A nanobody against a DUF1659 protein: learning from changes at the interface

The target is a DUF1659 domain-containing protein from Bacillaceae, and the sequence shown may be one domain of it.

Target sequence: MAVTNKLDTNIRLVYEAGQDEDGKMIVKRKSYNNVNIDATADDIFSAAQALASLCSLPLFTIERNDVTEIIE

Starting nanobody sequence: DVQLVESGGGLVQPGGSLRLSCAASESISGIIALAWYRQGPGEQRELVAVIVDVVGAKYADSVKGRFTISRDNAKNMVYLLMSNLRPEDTAVYYCNRSINAPWGQGTQVTVSS

A model of the two together, with the target as the first chain:
């Protein structure tokens, strides 16, 4: 039976950085690599909110990217 | 759950220094973010400093250059080294891992001549 193993977790904080001339939102992304793979969504959310509270730009969303391998 | 207990507060003169300590009941090596907050009289609790795994330390503008957050995973401790203290730094200081986690009693820092 195949199983998955999580190898790495990266997160991106996506901030609102104004609007373009068509009124569409411009975003600024800050990526953080090698986050603890066992981090919960609550842990990541709390870390991101703390980091965002120190930024002048409003936080739009938080993205989590997990890299996994599939093995037997 | 990890319990966090703050200590090291006290009365200091303006320009003075203090090191706050936050002792954890369990290993903190898996906790991705640890932070210090403070609450002055009649004010809302505000973030002072956060240390996030792989990111490092970040600070509120009001304390940048004066405060240093650190963590010692081997001792299960979080520290806040405060220098060049000002009366405006007077507050109860709390450490926490998550805004959804229970808050401790905090440690009082009073900066007064």

Every structure and every outcome described here was computed, and none was measured at the bench. Residues are numbered sequentially along each chain as shown.

The first variant carried one change, Ser98Leu, in CDR3 of the nanobody. It was expected to be a weaker binder than the starting design, which therefore stayed the running best. The binder's Ser98 had made a hydrogen bond to the target's Ser46. For the leucine, the prediction gave no pose reliable enough to read contacts from. A leucine side chain cannot hydrogen-bond, so the loss of that link may be part of the reason.

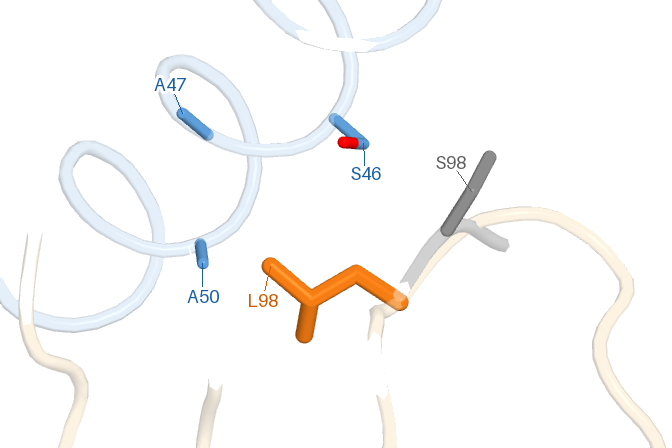
Close-up of Ser98Leu with the target's Ser46, Ala47 and Ala50; the old side chain is gray, the new one orange and the target's residues blue. These views use one predicted model apiece and draw its polar contacts as dashes; the description keeps to bonds found in a majority of the models.

The second variant combined Val52Ile and Val55Tyr in CDR2 with Ile99Glu in CDR3. It came out behind the running best in the prediction and was set aside. Val52 had rested against the target's Leu51 and Val55 against its Tyr32, while Ile99 had no lasting contact. The new contacts could not be read with confidence. Glutamate would bring a negative charge towards a region that includes the target's acidic Asp43, which may have hurt, but the three changes cannot be separated.

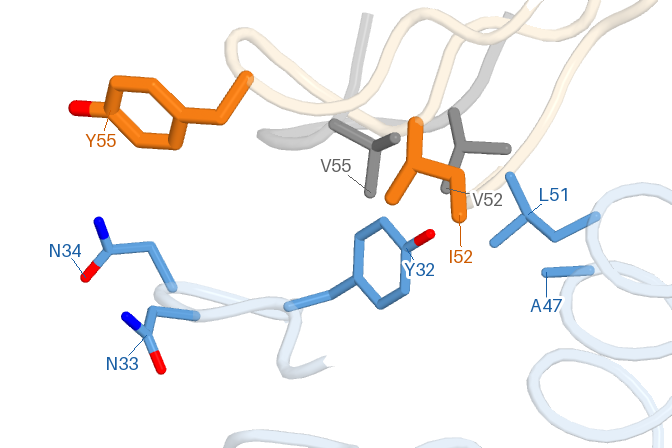
Close-up of Val52Ile and Val55Tyr with the target's Tyr32, Asn33, Asn34, Ala47 and Leu51.

The third variant made a single change in CDR1, Ile32Met. It was predicted to bind better than the starting design and became the running best. The binder's Ile32 had touched the target's Val35, Ala39, Asp43, Ile44 and Ala47; Met32 kept only the last three. The framework residue Leu47 also lost its contact with the target's Ala50. A shorter list of contacts does not explain a gain. Methionine is unbranched and more flexible than isoleucine, so it may simply have fitted more comfortably.

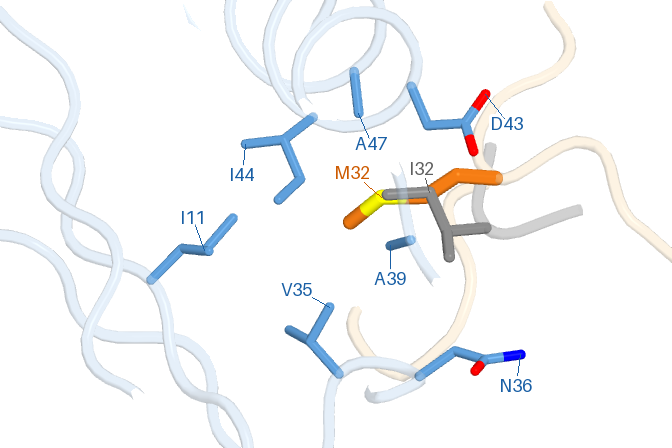
Close-up of Ile32Met with the target's Ile11, Val35, Asn36, Ala39, Asp43, Ile44 and Ala47.

Next came Lys58Ile in CDR2 together with Arg97Lys and Ser98Tyr in CDR3. This variant scored far below the running best in the prediction, and Met32 was carried forward without it. In the running best, Lys58 lay against the target's Leu51, Arg97 formed a salt bridge with Asp43, and Ser98 only grazed Ser46. None of the replacements could be placed reliably. Lysine keeps arginine's positive charge, so lost charge is not an obvious culprit; the much larger tyrosine may have been crowded, though no variant isolates it.

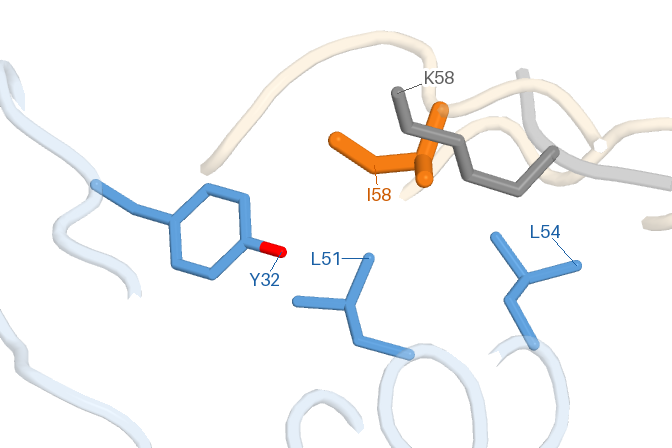
Close-up of Lys58Ile with the target's Tyr32, Leu51 and Leu54.

The following variant held Val54Ile and Val55Phe in CDR2 and Ser98Thr in CDR3. It was expected to reduce affinity strongly, and the running best did not move. Val54 had touched the target's Asn34 and Val35, and Val55 its Tyr32 and Leu51, with Ser98 lightly against Ser46. No dependable arrangement emerged for the new side chains. All three are larger than the ones they replaced, so a lack of room is a reasonable guess, but only a guess.

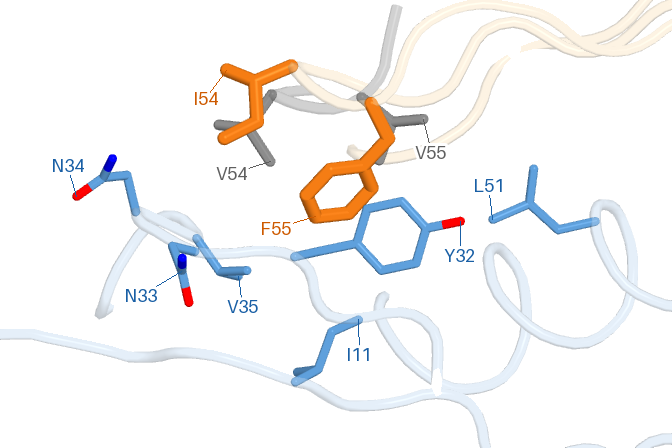
Close-up of Val55Phe and Val54Ile with the target's Ile11, Tyr32, Asn33, Asn34, Val35 and Leu51.

Another variant joined Val52Tyr and Tyr59Met in CDR2 to Ser98Leu in CDR3. The modelled interface deteriorated badly, and the variant was dropped. Before the changes, Val52 sat on the target's Leu51, Tyr59 lightly met Leu54, and Ser98 lightly met Ser46. Afterwards no contact could be trusted. Tyrosine is far bulkier than valine and may not have fitted against Leu51, although the other two changes could equally be responsible.

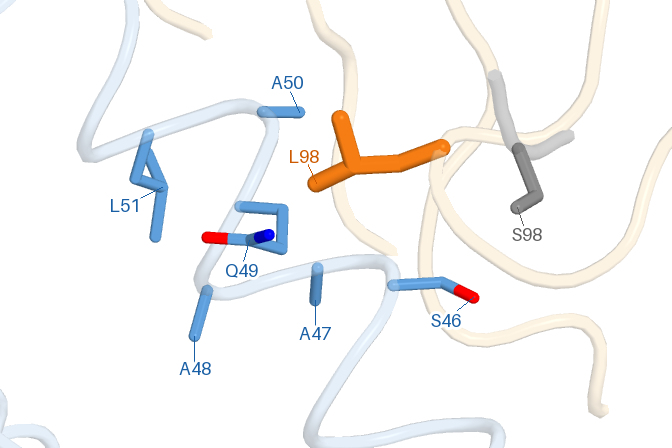
Close-up of Ser98Leu, with the variant laid onto the earlier design's pose, and the target's Ser46, Ala47, Ala48, Gln49, Ala50 and Leu51.

Val50Ile, in CDR2, was then tried by itself. It was predicted to be a much weaker binder than the running best, which was kept. Val50 had lain against the target's Ala50, a small residue facing a small residue. Isoleucine adds just one carbon and stays just as greasy, yet the model no longer settled on a credible pose. Since polarity barely changed, the likelier explanation is that this spot is too tight for extra bulk.

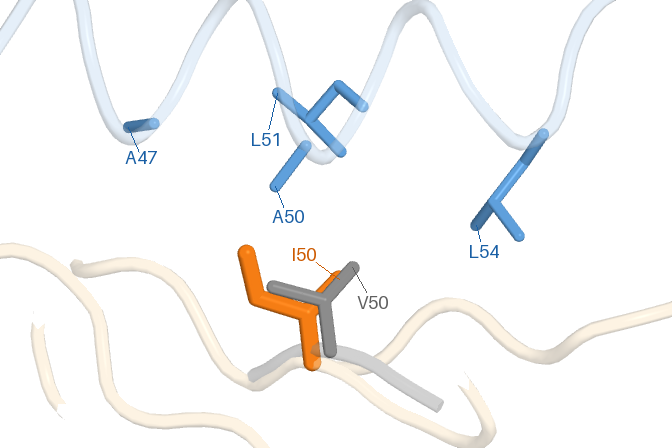
Close-up of Val50Ile with the target's Ala47, Ala50, Leu51 and Leu54.

The eighth variant changed Met32Leu in CDR1, and Val55Leu and Tyr59Ile in CDR2. It came out far behind in the prediction, leaving Met32 in place. Met32 had touched the target's Asp43, Ile44 and Ala47, Val55 its Tyr32 and Leu51, and Tyr59, faintly, its Leu54. The replacements gave no contacts worth reading. Two of the three swapped one hydrophobic side chain for another, so shape may matter here as well as greasiness; the contacts cannot say which change did the damage.

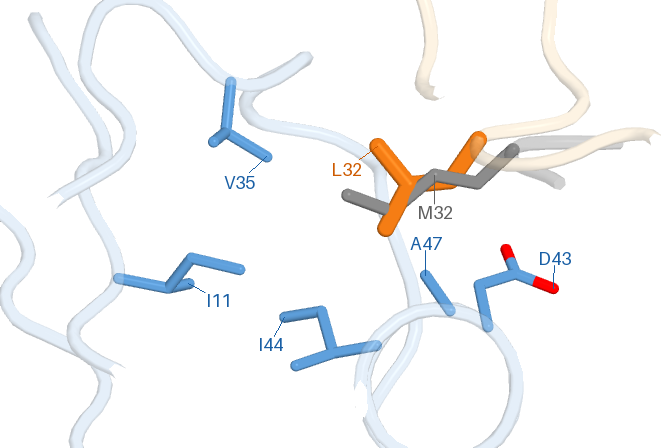
Close-up of Met32Leu with the target's Ile11, Val35, Asp43, Ile44 and Ala47.

Gly30Asp in CDR1 was next combined with Val50Asp and Lys58Arg in CDR2. The variant was expected to be a weaker binder, and was not carried forward. Here the new contacts were visible, but in a different pose. Asp30 lost the slight touch Gly30 had on the target's Asp43. Asp50 hydrogen-bonded to Tyr32 and also lay against Leu51 and Leu54, while Arg58 left Leu51 for Lys30 and Tyr32. Placing arginine beside the target's lysine sets two positive charges together, which may have been unfavorable.

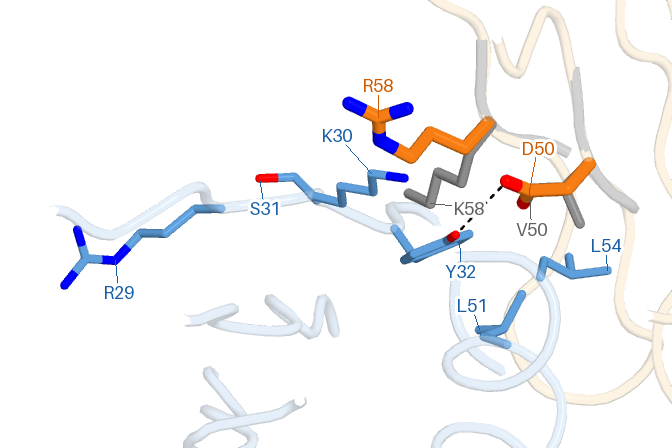
Close-up of Val50Asp and Lys58Arg, with the old binder laid onto the new pose, and the target's Arg29, Lys30, Ser31, Tyr32, Leu51 and Leu54.

The tenth variant carried Gly30Leu in CDR1, Tyr59Ile in CDR2 and Ser98Phe in CDR3. It scored far below the running best in the prediction, so nothing was kept. All three original residues had made only light contact, with the target's Asp43, Leu54 and Ser46 respectively. How the new side chains would sit remained unclear. Leucine and phenylalanine are much larger than glycine and serine, and that added bulk may have disturbed the fit.

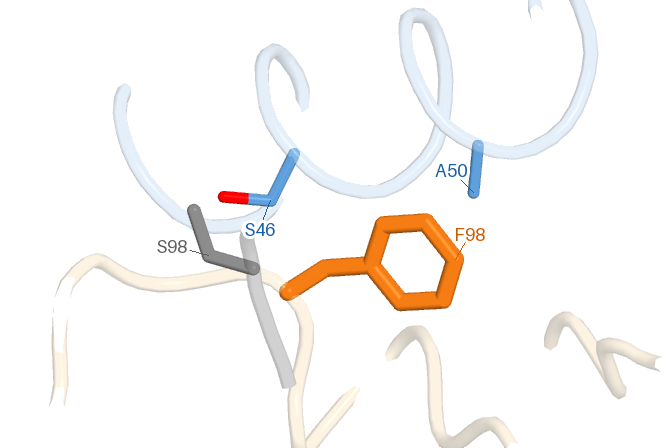
Close-up of Ser98Phe with the target's Ser46 and Ala50.

Three changes in CDR2 followed: Val52Ile, Val54His and Lys58Phe. Together they were expected to enhance affinity by a large margin, and all three entered the running best. Ile52 kept the target's Leu51 and added Ala47. Phe58 kept Leu51 and added Tyr32. His54 had only a faint touch on Asn33 and Asn34, where Val54 had rested on Asn34 and Val35. Leu47 regained Ala50, and Val55 exchanged Leu51 for Val35. The salt bridge between the binder's Arg97 and the target's Asp43 disappeared, so the predicted gain did not depend on it. An aromatic, nonpolar side chain suits Tyr32 and Leu51 better than a charged lysine, which may have helped, but the trio was not taken apart.

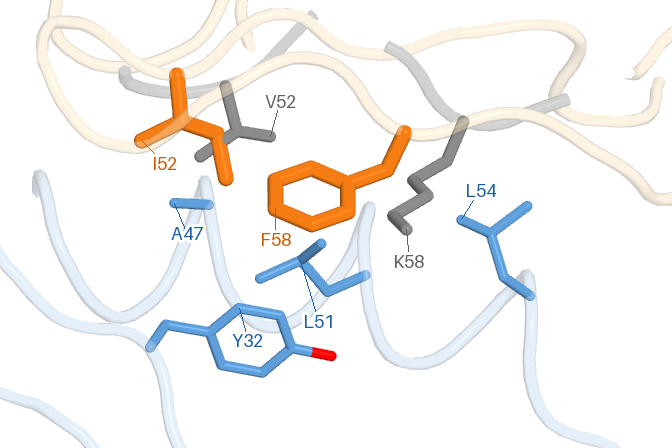
Close-up of Lys58Phe and Val52Ile with the target's Tyr32, Ala47, Leu51 and Leu54.

Ala101Glu, in CDR3, was the single change in the twelfth variant. It scored level with the running best in the prediction, and was not adopted. Neither alanine nor glutamate had a lasting contact with the target, which fits the flat result. Elsewhere, Ser98 recovered its hydrogen bond to the target's Ser46 while Ile52 lost Ala47, and these shifts brought no net predicted benefit.

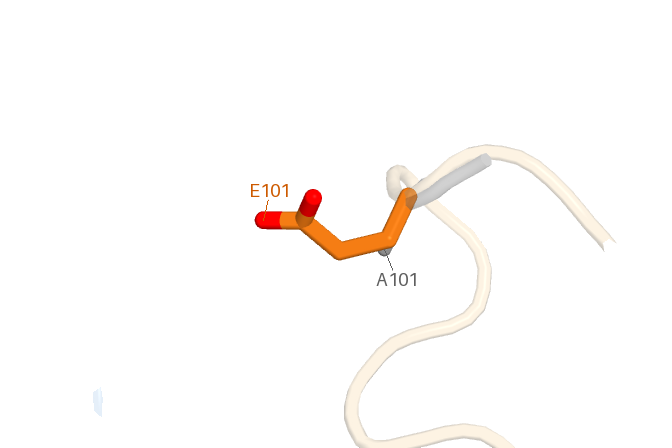
Close-up of Ala101Glu, with no target residue close enough to be drawn.

The next variant combined Asp53Thr in CDR2 with Ser98Leu and Ile99Leu in CDR3. It came out ahead in the prediction, and all three changes were carried forward. Thr53 touched the target's Asn34 as lightly as Asp53 had. Leu98 now lay firmly against Ser46, and Leu99 reached Asp42 and Ser46, where Ile99 had merely brushed Gln49. In exchange, Met32 and Ala33 lost Ala47, and Val50 lost its firm hold on Ala50. The fuller nonpolar contact from CDR3 may account for the gain. Ser98Leu had fared worse in the starting design, where it cost a hydrogen bond; the running best had no such bond at Ser98 to lose.

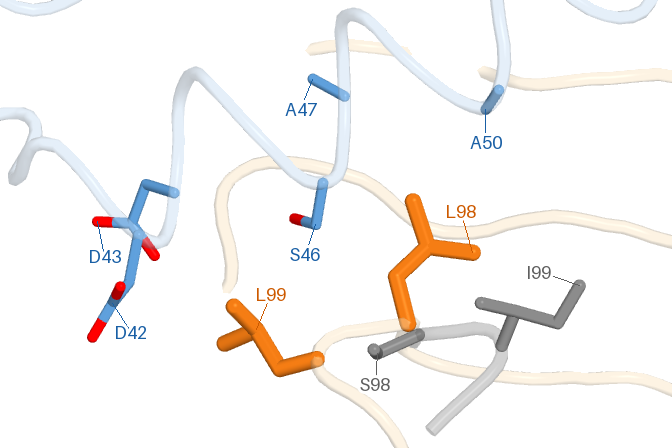
Close-up of Ile99Leu and Ser98Leu, with the old binder laid onto the new pose, and the target's Asp42, Asp43, Ser46, Ala47 and Ala50.

Phe58Leu and Tyr59Glu in CDR2 were then paired with Leu99Phe in CDR3. The variant was predicted to be a much weaker binder and was rejected. Phe58 had covered the target's Tyr32 and Leu51, Tyr59 had skimmed Leu54, and Leu99 had touched Asp42 and Ser46. No replacement could be positioned with confidence. Leucine lacks the aromatic ring that phenylalanine offered to Tyr32, one possible cause among three.

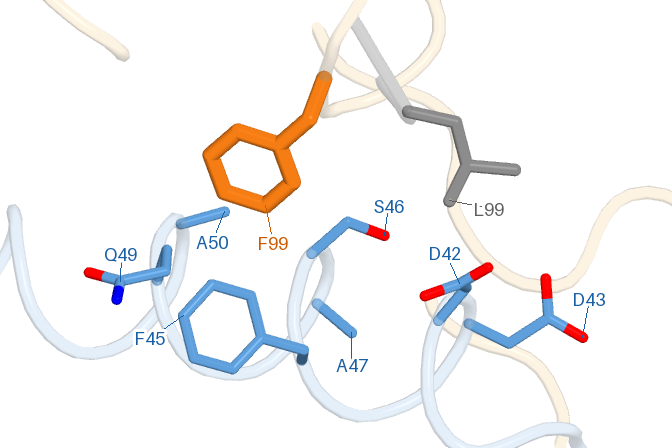
Close-up of Leu99Phe, with the variant laid onto the earlier design's pose, and the target's Asp42, Asp43, Phe45, Ser46, Ala47, Gln49 and Ala50.

Another CDR2 set read Val50Tyr, Phe58Gly and Tyr59Phe. Its modelled interface deteriorated sharply, and the running best stood. Val50 had touched the target's Ala50 and Leu51 lightly, Phe58 had covered Tyr32 and Leu51, and Tyr59 had met Leu54 in passing. The new contacts were too uncertain to interpret. Glycine has no side chain to cover Tyr32 and Leu51, which probably contributed, though Tyr50 may also have been too large.

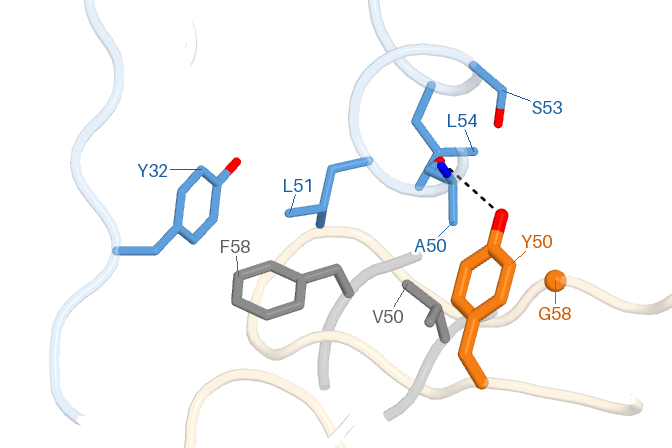
Close-up of Val50Tyr and Phe58Gly with the target's Tyr32, Ala50, Leu51, Ser53 and Leu54.

The sixteenth variant brought together Ser29Ala in CDR1, Phe58Tyr in CDR2 and Leu98Asp in CDR3. It was expected to reduce affinity, and was left behind. Position 29 had no lasting contact before or after, and Tyr58 kept both the target's Tyr32 and Leu51. Asp98 gained a hydrogen bond to Ser46, while Met32 gained Val35, Ala33 gained Ala47 and Val50 gained Ala50. Against this, Leu99 lost both Asp42 and Ser46. The new hydrogen bond may not have repaid the lost nonpolar contact in CDR3.

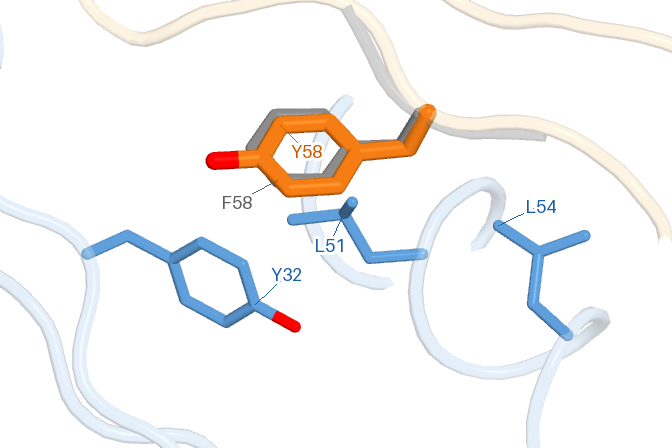
Close-up of Phe58Tyr with the target's Tyr32, Leu51 and Leu54.

Thr53Gln and Val55Pro in CDR2 were tested with Leu98Lys in CDR3. This variant came out far behind in the prediction, and the running best was unchanged. Gln53 moved its light touch from the target's Asn34 to Asn36. Pro55 lost Tyr32 and Val35, keeping only a faint contact with Asn33. Lys98 merely grazed Ser46, and Leu99 again lost Asp42 and Ser46. Met32 and Ala33 regained Ala47, evidently too little to compensate. The weakened nonpolar contact at 55, 98 and 99 is the likeliest reason, with no way to divide the blame.

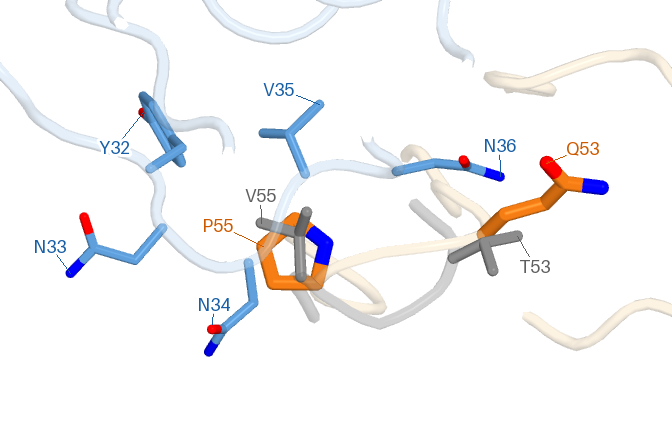
Close-up of Val55Pro and Thr53Gln with the target's Tyr32, Asn33, Asn34, Val35 and Asn36.

The overall best was therefore the variant that added Asp53Thr, Ser98Leu and Ile99Leu to the earlier Ile32Met, Val52Ile, Val54His and Lys58Phe. It is predicted to bind far better than the starting design.

Final nanobody sequence: DVQLVESGGGLVQPGGSLRLSCAASESISGIMALAWYRQGPGEQRELVAVIITHVGAFYADSVKGRFTISRDNAKNMVYLLMSNLRPEDTAVYYCNRLLNAPWGQGTQVTVSS

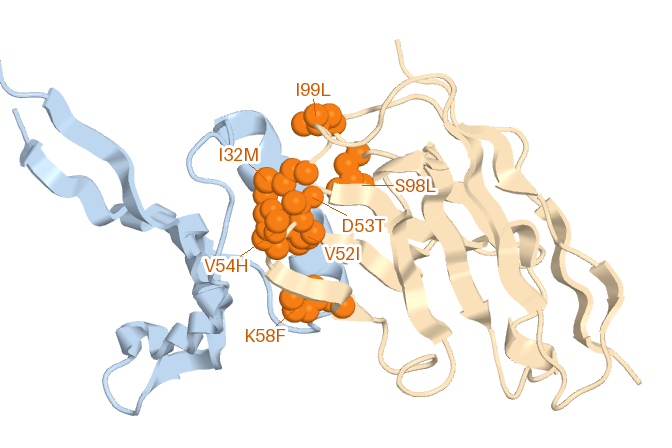
The whole final complex, with the target pale blue, the binder pale orange and the side chains that differ from the start shown as orange spheres.

What the predictions favor for this target is a mostly nonpolar surface, fitted closely. In CDR1, position 32 favors methionine, the one gain here that a single change isolates; it meets the target's Asp43 and Ile44. In CDR2, position 58 appears to want an aromatic side chain over Tyr32 and Leu51, and position 52 a medium-sized aliphatic one on Leu51, though both arrived in a group. Position 55 favors valine, against Tyr32 and Val35: tyrosine, phenylalanine, leucine and proline there all appeared in losing sets. Position 50 is best kept as valine, since isoleucine by itself was strongly disfavored. Framework Leu47, never changed, rests on Ala50 and Leu54. In CDR3, leucines at 98 and 99 work together in the best design, covering Ser46 and Asp42, but Leu98 did not help in the starting design.

The predictions advise against large side chains at position 50, and give no support to charged ones at 98 or to replacing Tyr59, although those last two cautions rest on combined changes. The salt bridge from Arg97 to the target's Asp43 seems dispensable, being absent from the best design. Position 101, away from the target, offers little to gain.